The target is a conserved protein from Tepidicaulis.

Target sequence: MLMEVTKDDVVFRLVGTGHSGRIPHDITGQRYGDYIGAERIARGVRRAGSMVAHACGARVLVRERYERERQEEVIMSCLPLMDYQSGTPFILAHAGTTLALDELLRVEGPFFTQPFSGFEFVDLGEGLPPADIRARDEQPFPASFAL

Starting minibinder: SREEILKRVYEILKRIADVAEKTSDPELKKLLSEVIKLLEPFIEKVRGNEKALEFVLEILESFYEELAEYVKRYKQ

Folding the sequences together gives this model.
């Protein structure tokens, strides 16, 4: 998916439906802050800013409830893109590994996305953010999903 | 290998560029042109790093699949 990072939110610019009901309807043009709330989007915007400033990627653990689907944890791989002329960063993201929280339960209800359960920077050859930025922005992945 | 991964990255970038050239949607054309403009210098910067290229390839493969679905959905 392609996202635009604004001053205080994230806007979906292009989202496919090929994620097998991960997102039950087209969210292109919608604001991510409307799904996760003001506190979490502010954290997301700050993390995106850290990725752009240090030219690094990220892996993000996102918990989602799909309509008529079970809850799943999705590992998102994220790449920052920065246009120096416009000053508006983009995030290019892929929903890769899906980890079922409870494979035997079907959770009925509207689509929602929960607070990130993990966040780590990825070194793309320019290094990682400074230790104080990593301590602020990184969140260890749960041990049950390690290895 | 790094060279095989880089070749695949450029192949996908060319497919994205072909979509940008052929689409009649001016907003999509502008968006894809901007993405390609940002991606090319980044790929050149990381081309010596196999792990970075694998990360980029994973994301670009997925993006192209989403782009193909997006175009198909709005062309019908």
């Amino acid at each position: 998916m392609l996202m635009e990072v604004t001053k205080d939110d994230v806007v979906f610019r292009l989202v496919g439906t090929g994620h097998s009901g991960r997102i039950p309807h087209d969210i292109t043009g919608q604001r991510y802050g409307d799904y996760i709330g003001a506190e979490r989007i502010a954290r997301g915007v700050r993390r995106a800013g850290s990725m752009v400033a240090h030219a690094c990627g990220a892996r993000v653990l996102v918990r989602e409830r799909y309509e008529r689907e079970r809850q799943e944890e999705v590992i998102m791989s994220c790449l920052p893109l920065m246009d120096y002329q416009s000053g508006t960063p983009f995030i290019l993201a892929h929903a890769g590994t899906t980890l079922a929280l409870d494979e035997l339960l079907r959770v009925e209800g509207p689509f929602f996305t929960q607070p990130f359960s993990g966040f780590e920077f990825v070194d793309l050859g320019e290094g990682l953010p400074p230790a104080d930025i990593r301590a602020r922005d990184e969140q260890p992945f749960p041990a049950s999903f390690a290895l | 290998s790094r060279e095989e991964i880089l070749k695949r990255v450029y192949e996908i970038l060319k497919r994205i560029a072909d979509v940008a050239e052929k689409t009649s949607d001016p907003e999509l054309k502008k968006l894809l042109s901007e993405v390609i403009k940002l991606l090319e210098p980044f790929i050149e910067k990381v081309r010596g790093n196999e792990k970075a290229l694998e990360f980029v390839l994973e994301i670009l493969e997925s993006f192209y699949e989403e782009l193909a679905e997006y175009v198909k959905r709005y062309k019908q």

All structures and binding effects described here are computed predictions, not experimental measurements.

## Mutant 1

Predicted gain, loss or no change in binding from the binder replacement E58P?

Result: Gain. In helix 3, E58 forms a salt bridge with target R59 and rests against H94, whereas proline only grazes H94. Binder F63 picks up target L2, but the contacts do not clearly explain the improvement. This mutant becomes the reference, the best design so far, on which new replacements are made.

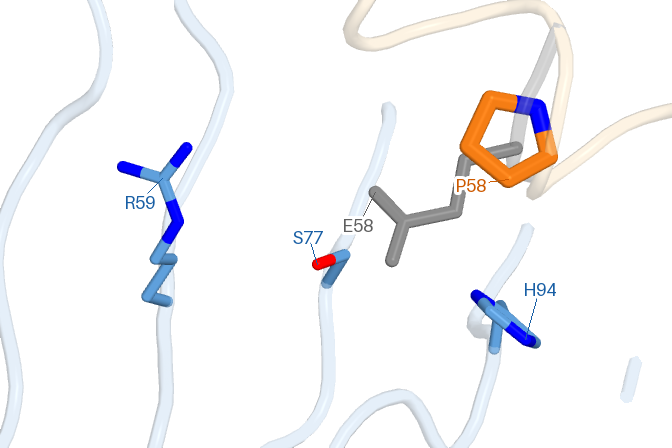
E58P near target R59, S77 and H94, with the old side chain gray, the new one orange and target residues blue. Each close-up shows one of several predicted models, with close polar atoms joined by dashes; the text counts only contacts that most of the models share.

## Mutant 2

Can E34K+K37R be regarded as beneficial for predicted engagement of the target?

Result: Yes, and both replacements join the reference. In helix 2, E34 hardly reaches target F90 and K37 has no steady partner. Now K34 lies against F90, and both new side chains form salt bridges with target D83. Positive charge probably suits this acidic spot, though neither replacement can be credited alone.

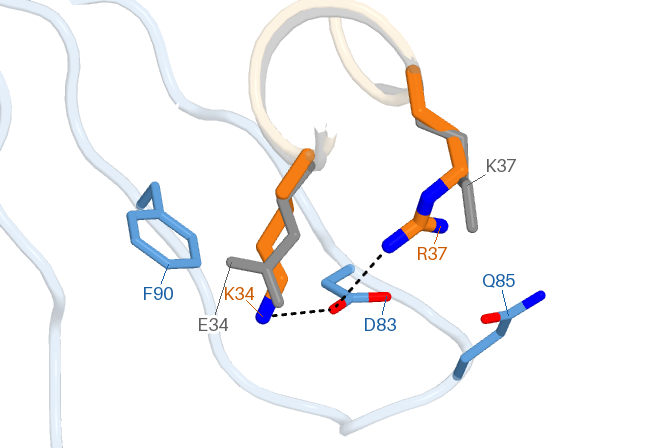
E34K+K37R beside target D83, Q85 and F90.

## Mutant 3

Suppose L67V were present. Would the binder be expected to bind more poorly?

Result: No, about as well as before. Valine at this helix 3 position sits against target L14, which leucine only brushes. The extra contact brings no evident benefit, and the reference stands.

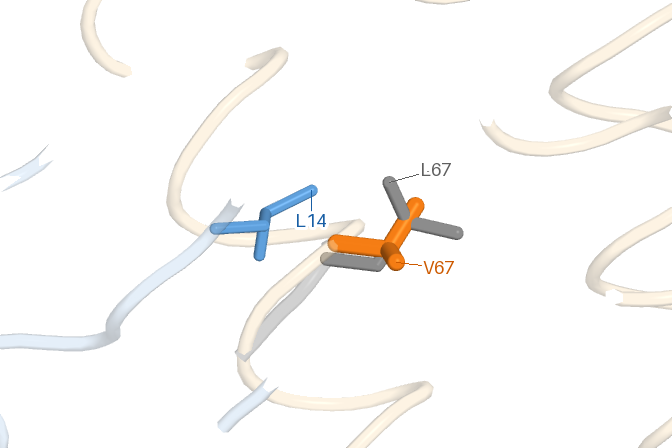
L67V beside target L14.

## Mutant 4

What does L38A do to predicted affinity?

Result: Raises it, so A38 enters the reference. Like leucine, alanine contacts target L81, M82 and D83. Binder L31 and V35 now reach target F90 and R37 settles against D83, although K34 loses its salt bridge. The smaller side chain may let helix 2 sit more snugly on the strands.

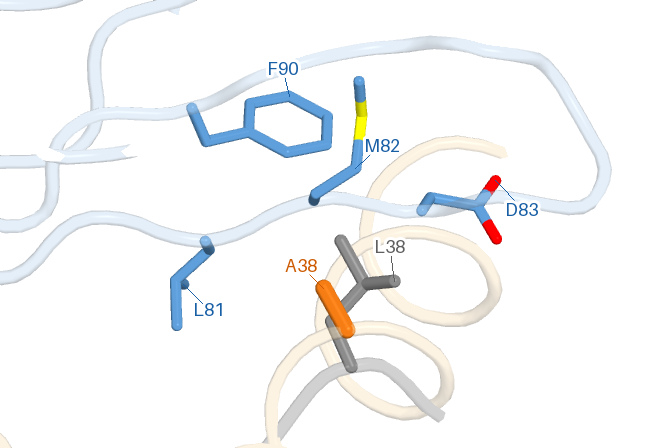
L38A with target L81, M82, D83 and F90.

## Mutant 5

Is K45R predicted to be a gain-of-affinity replacement?

Result: No, affinity is about unchanged, and K45 stays. Both side chains extend from helix 2 to target E126, with arginine also touching A55. These loops appear to accept either basic residue.

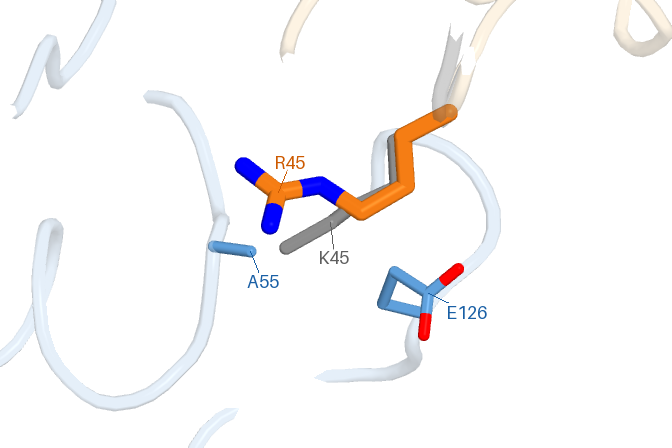
K45R near target A55 and E126.

## Mutant 6

Gain, loss or no change in modelled binding from A38Q+I59F?

Result: A large loss, and the pair is dropped. Q38 keeps alanine's partners and hydrogen-bonds to the target M82 backbone. In helix 3, F59 keeps isoleucine's contacts with target S77, L79 and L92 through H94, adding C78. Meanwhile, binder K34 and R37 no longer lie against target D83. Either larger side chain could be wedging the surfaces apart.

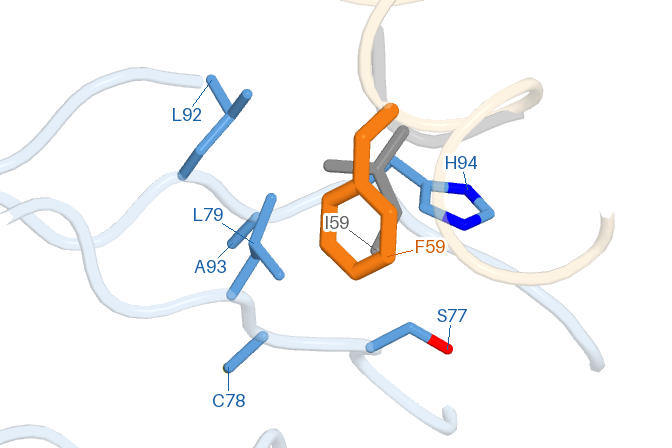
I59F against target S77, C78, L79, L92, A93 and H94.

## Mutant 7

Can V46S be considered helpful for computed engagement of the target?

Result: No, it is inconsequential and is not kept. Valine and serine both only skim target L124, and other contacts are gained and lost. Position 46, in helix 2, seems peripheral.

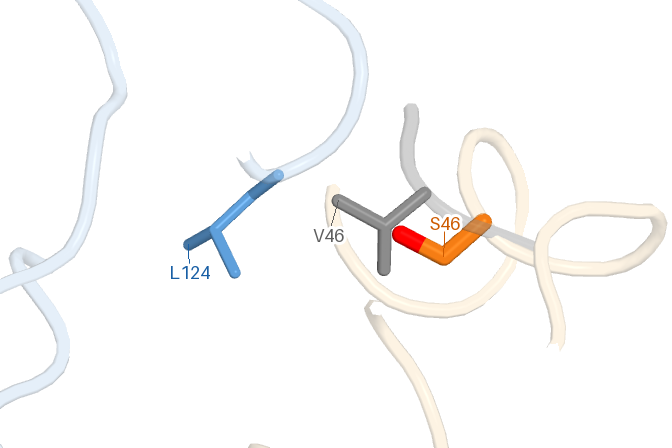
V46S near target L124.

## Mutant 8

With S62D present, would the design be a poorer binder in the predictions?

Result: No, about as good as before. S62 in helix 3 hydrogen-bonds to target H94; aspartate keeps the contact without the bond, which therefore looks dispensable. The reference retains serine.

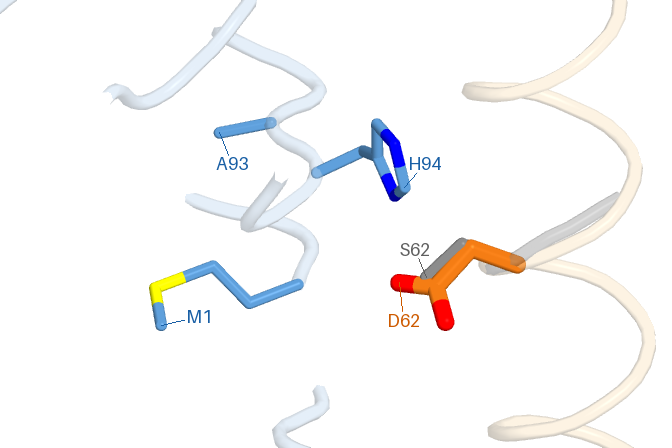
S62D with target M1, A93 and H94.

## Mutant 9

What does F42L do to the expected affinity?

Result: Leaves it about unchanged, so F42 remains. The ring spans target L79, P80, L81 and L124 from helix 2. Leucine keeps only L79, while binder V46 takes up L124. A smaller hydrophobic residue apparently suffices, perhaps with its neighbor's help.

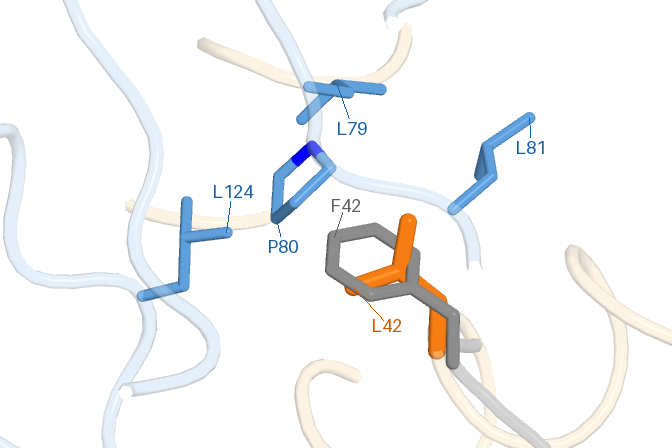
F42L against target L79, P80, L81 and L124.

## Mutant 10

Is L39M a gain-of-affinity replacement, as modelled?

Result: No, affinity stays much the same, as does the reference. Methionine covers target L81 from helix 2 just as leucine does, consistent with their similar size and nonpolar character.

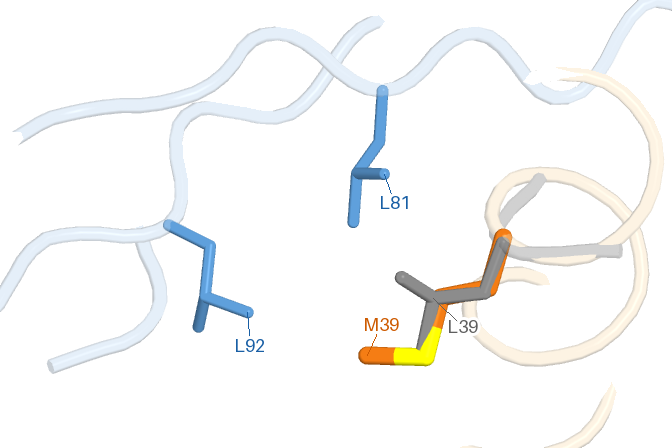
L39M near target L81 and L92.

## Mutant 11

Predicted gain, loss or no change from A38G+L60V?

Result: No real change, and neither is retained. Glycine nearly gives up alanine's contacts with target L81, M82 and D83. Position 60, in helix 3, scarcely meets target L92 as either residue. In this pairing, shrinking position 38 beyond alanine offers nothing further.

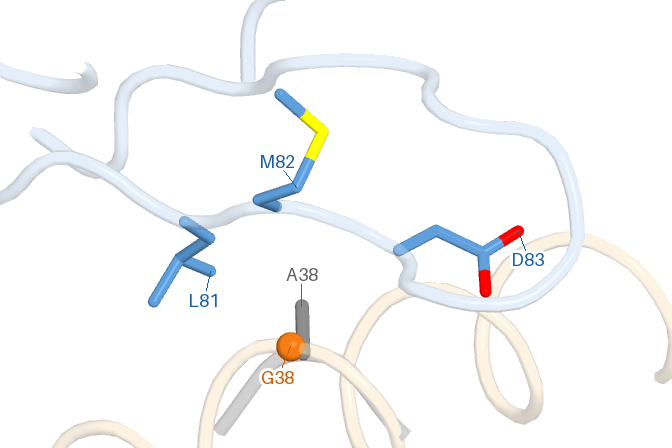
A38G beside target L81, M82 and D83.

## Mutant 12

Can E69K be regarded as beneficial for modelled binding?

Result: No, it makes little difference, and E69 stays. From helix 3, glutamate hydrogen-bonds to the backbone of target T17 and G18, while lysine finds no lasting partner. These loop bonds probably contribute little, perhaps because water can replace them.

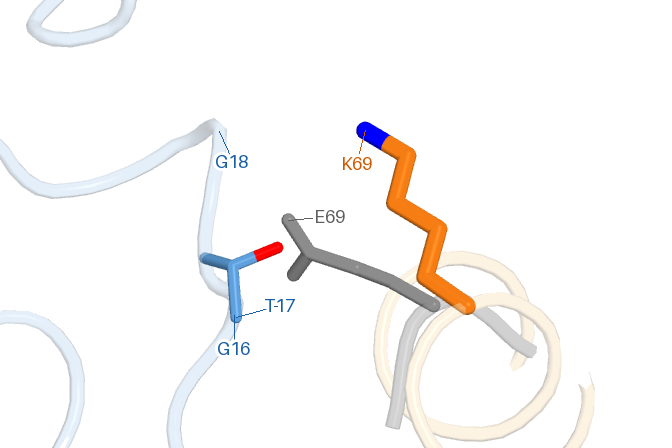
E69K near target G16, T17 and G18.

## Mutant 13

Suppose I59F+E66L were present. Would predicted binding be poorer?

Result: Yes, far poorer, and the reference holds. F59 again adds target C78 to isoleucine's partners. In helix 3, L66 touches target V15 and G16 but cannot make glutamate's hydrogen bonds to the M1 and G16 backbone. Binder F42 also loses target L81, and F55 loses R59. Sharing I59F with mutant 6 suggests the ring fits badly, although it is never tested alone and the lost bonds may matter too.

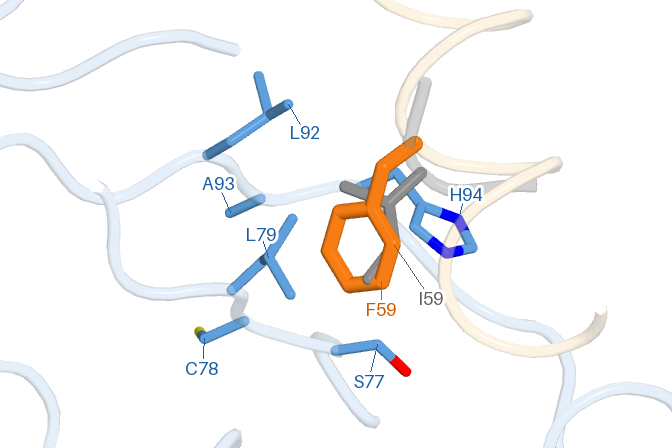
I59F amid target S77, C78, L79, L92, A93 and H94.

## Mutant 14

What does E69Y do to computed affinity?

Result: Leaves it about the same, so it is not adopted. Tyrosine leans on target T17 in place of glutamate's backbone hydrogen bonds. As with lysine, the position appears permissive.

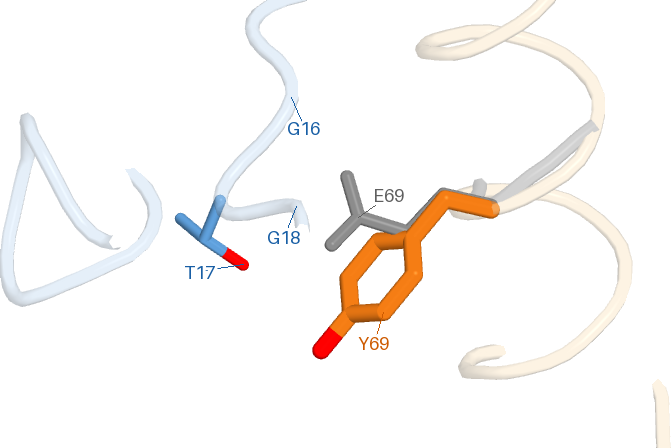
E69Y near target G16, T17 and G18.

## Mutant 15

Is L39Q+K45Q predicted to be a gain-of-affinity combination?

Result: No, affinity is essentially unchanged, and the reference stays. Q39 still rests on target L81. Q45 keeps lysine's contact with target E126 and hydrogen-bonds to the A55 backbone. Neither a nonpolar residue at 39 nor a charge at 45 seems essential.

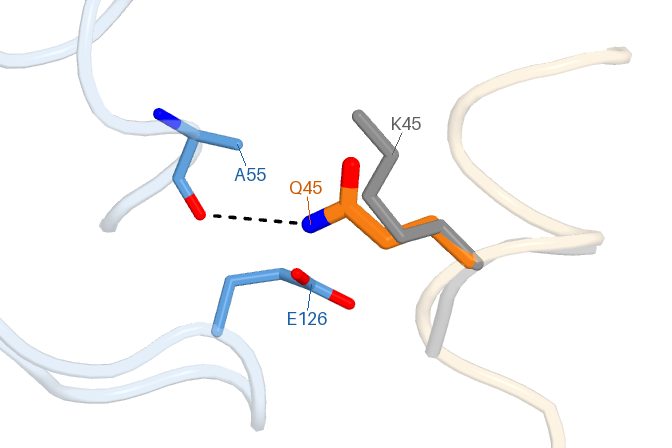
K45Q near target A55 and E126.

## Mutant 16

Gain, loss or no change in expected binding from L39R+F42N?

Result: A large loss, and both are discarded. R39 still meets target L81, but N42 abandons phenylalanine's hydrophobic patch and only brushes P80. Binder R37 and A38 also lose packing against target D83. Since L42 and Q39 are tolerated, the likely cause is a small polar residue at 42, a charge beside target L81, or both.

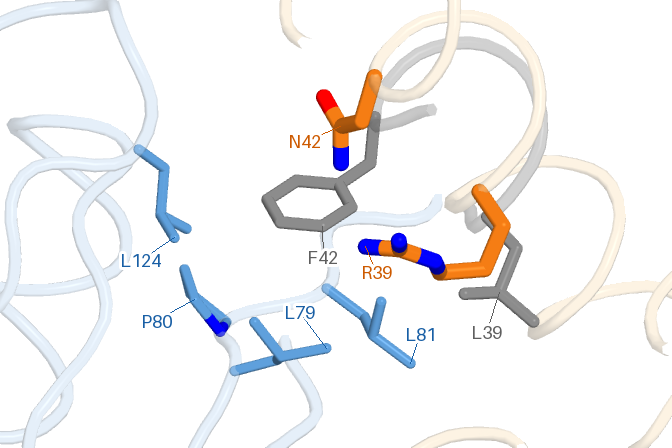
L39R+F42N with target L79, P80, L81 and L124.

## What the target wants

The best design is mutant 4, carrying E34K+K37R+L38A+E58P. It is predicted to bind far better than the start, with a confidently modelled interface.

Final sequence: SREEILKRVYEILKRIADVAEKTSDPELKKLLSKVIRALEPFIEKVRGNEKALEFVLPILESFYEELAEYVKRYKQ

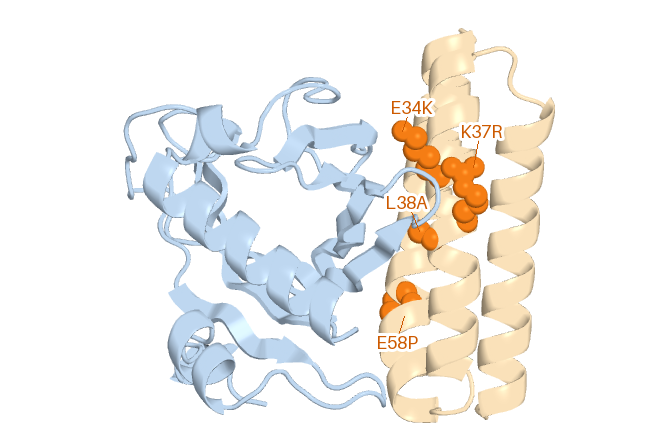
The final complex, with the target pale blue, the binder pale orange and side chains that differ from the start as orange spheres.

The predictions favor helices 2 and 3 laid across the target's largely hydrophobic strands. Binder F42, F55, V56 and I59 gather around target L79, while L31, V35 and F63 cover L2, with F90 and L92 alongside. Of these binder positions, only 42 and 59 are varied: phenylalanine or leucine suits 42, and isoleucine is the safer choice at 59.

Near target D83, the predictions favor the basic pair K34 and R37 and a small residue at 38, with alanine outperforming leucine. They also prefer proline to glutamate at 58, for unclear reasons. Binder positions 45, 46, 62, 67 and 69 tolerate the replacements tried, and extra contacts alone do not ensure a gain.

The combinations to avoid are I59F with either A38Q or E66L, and L39R with F42N. The cautious course is to keep position 59 compact, position 42 hydrophobic, position 39 uncharged and position 66 able to hydrogen-bond to the target's backbone.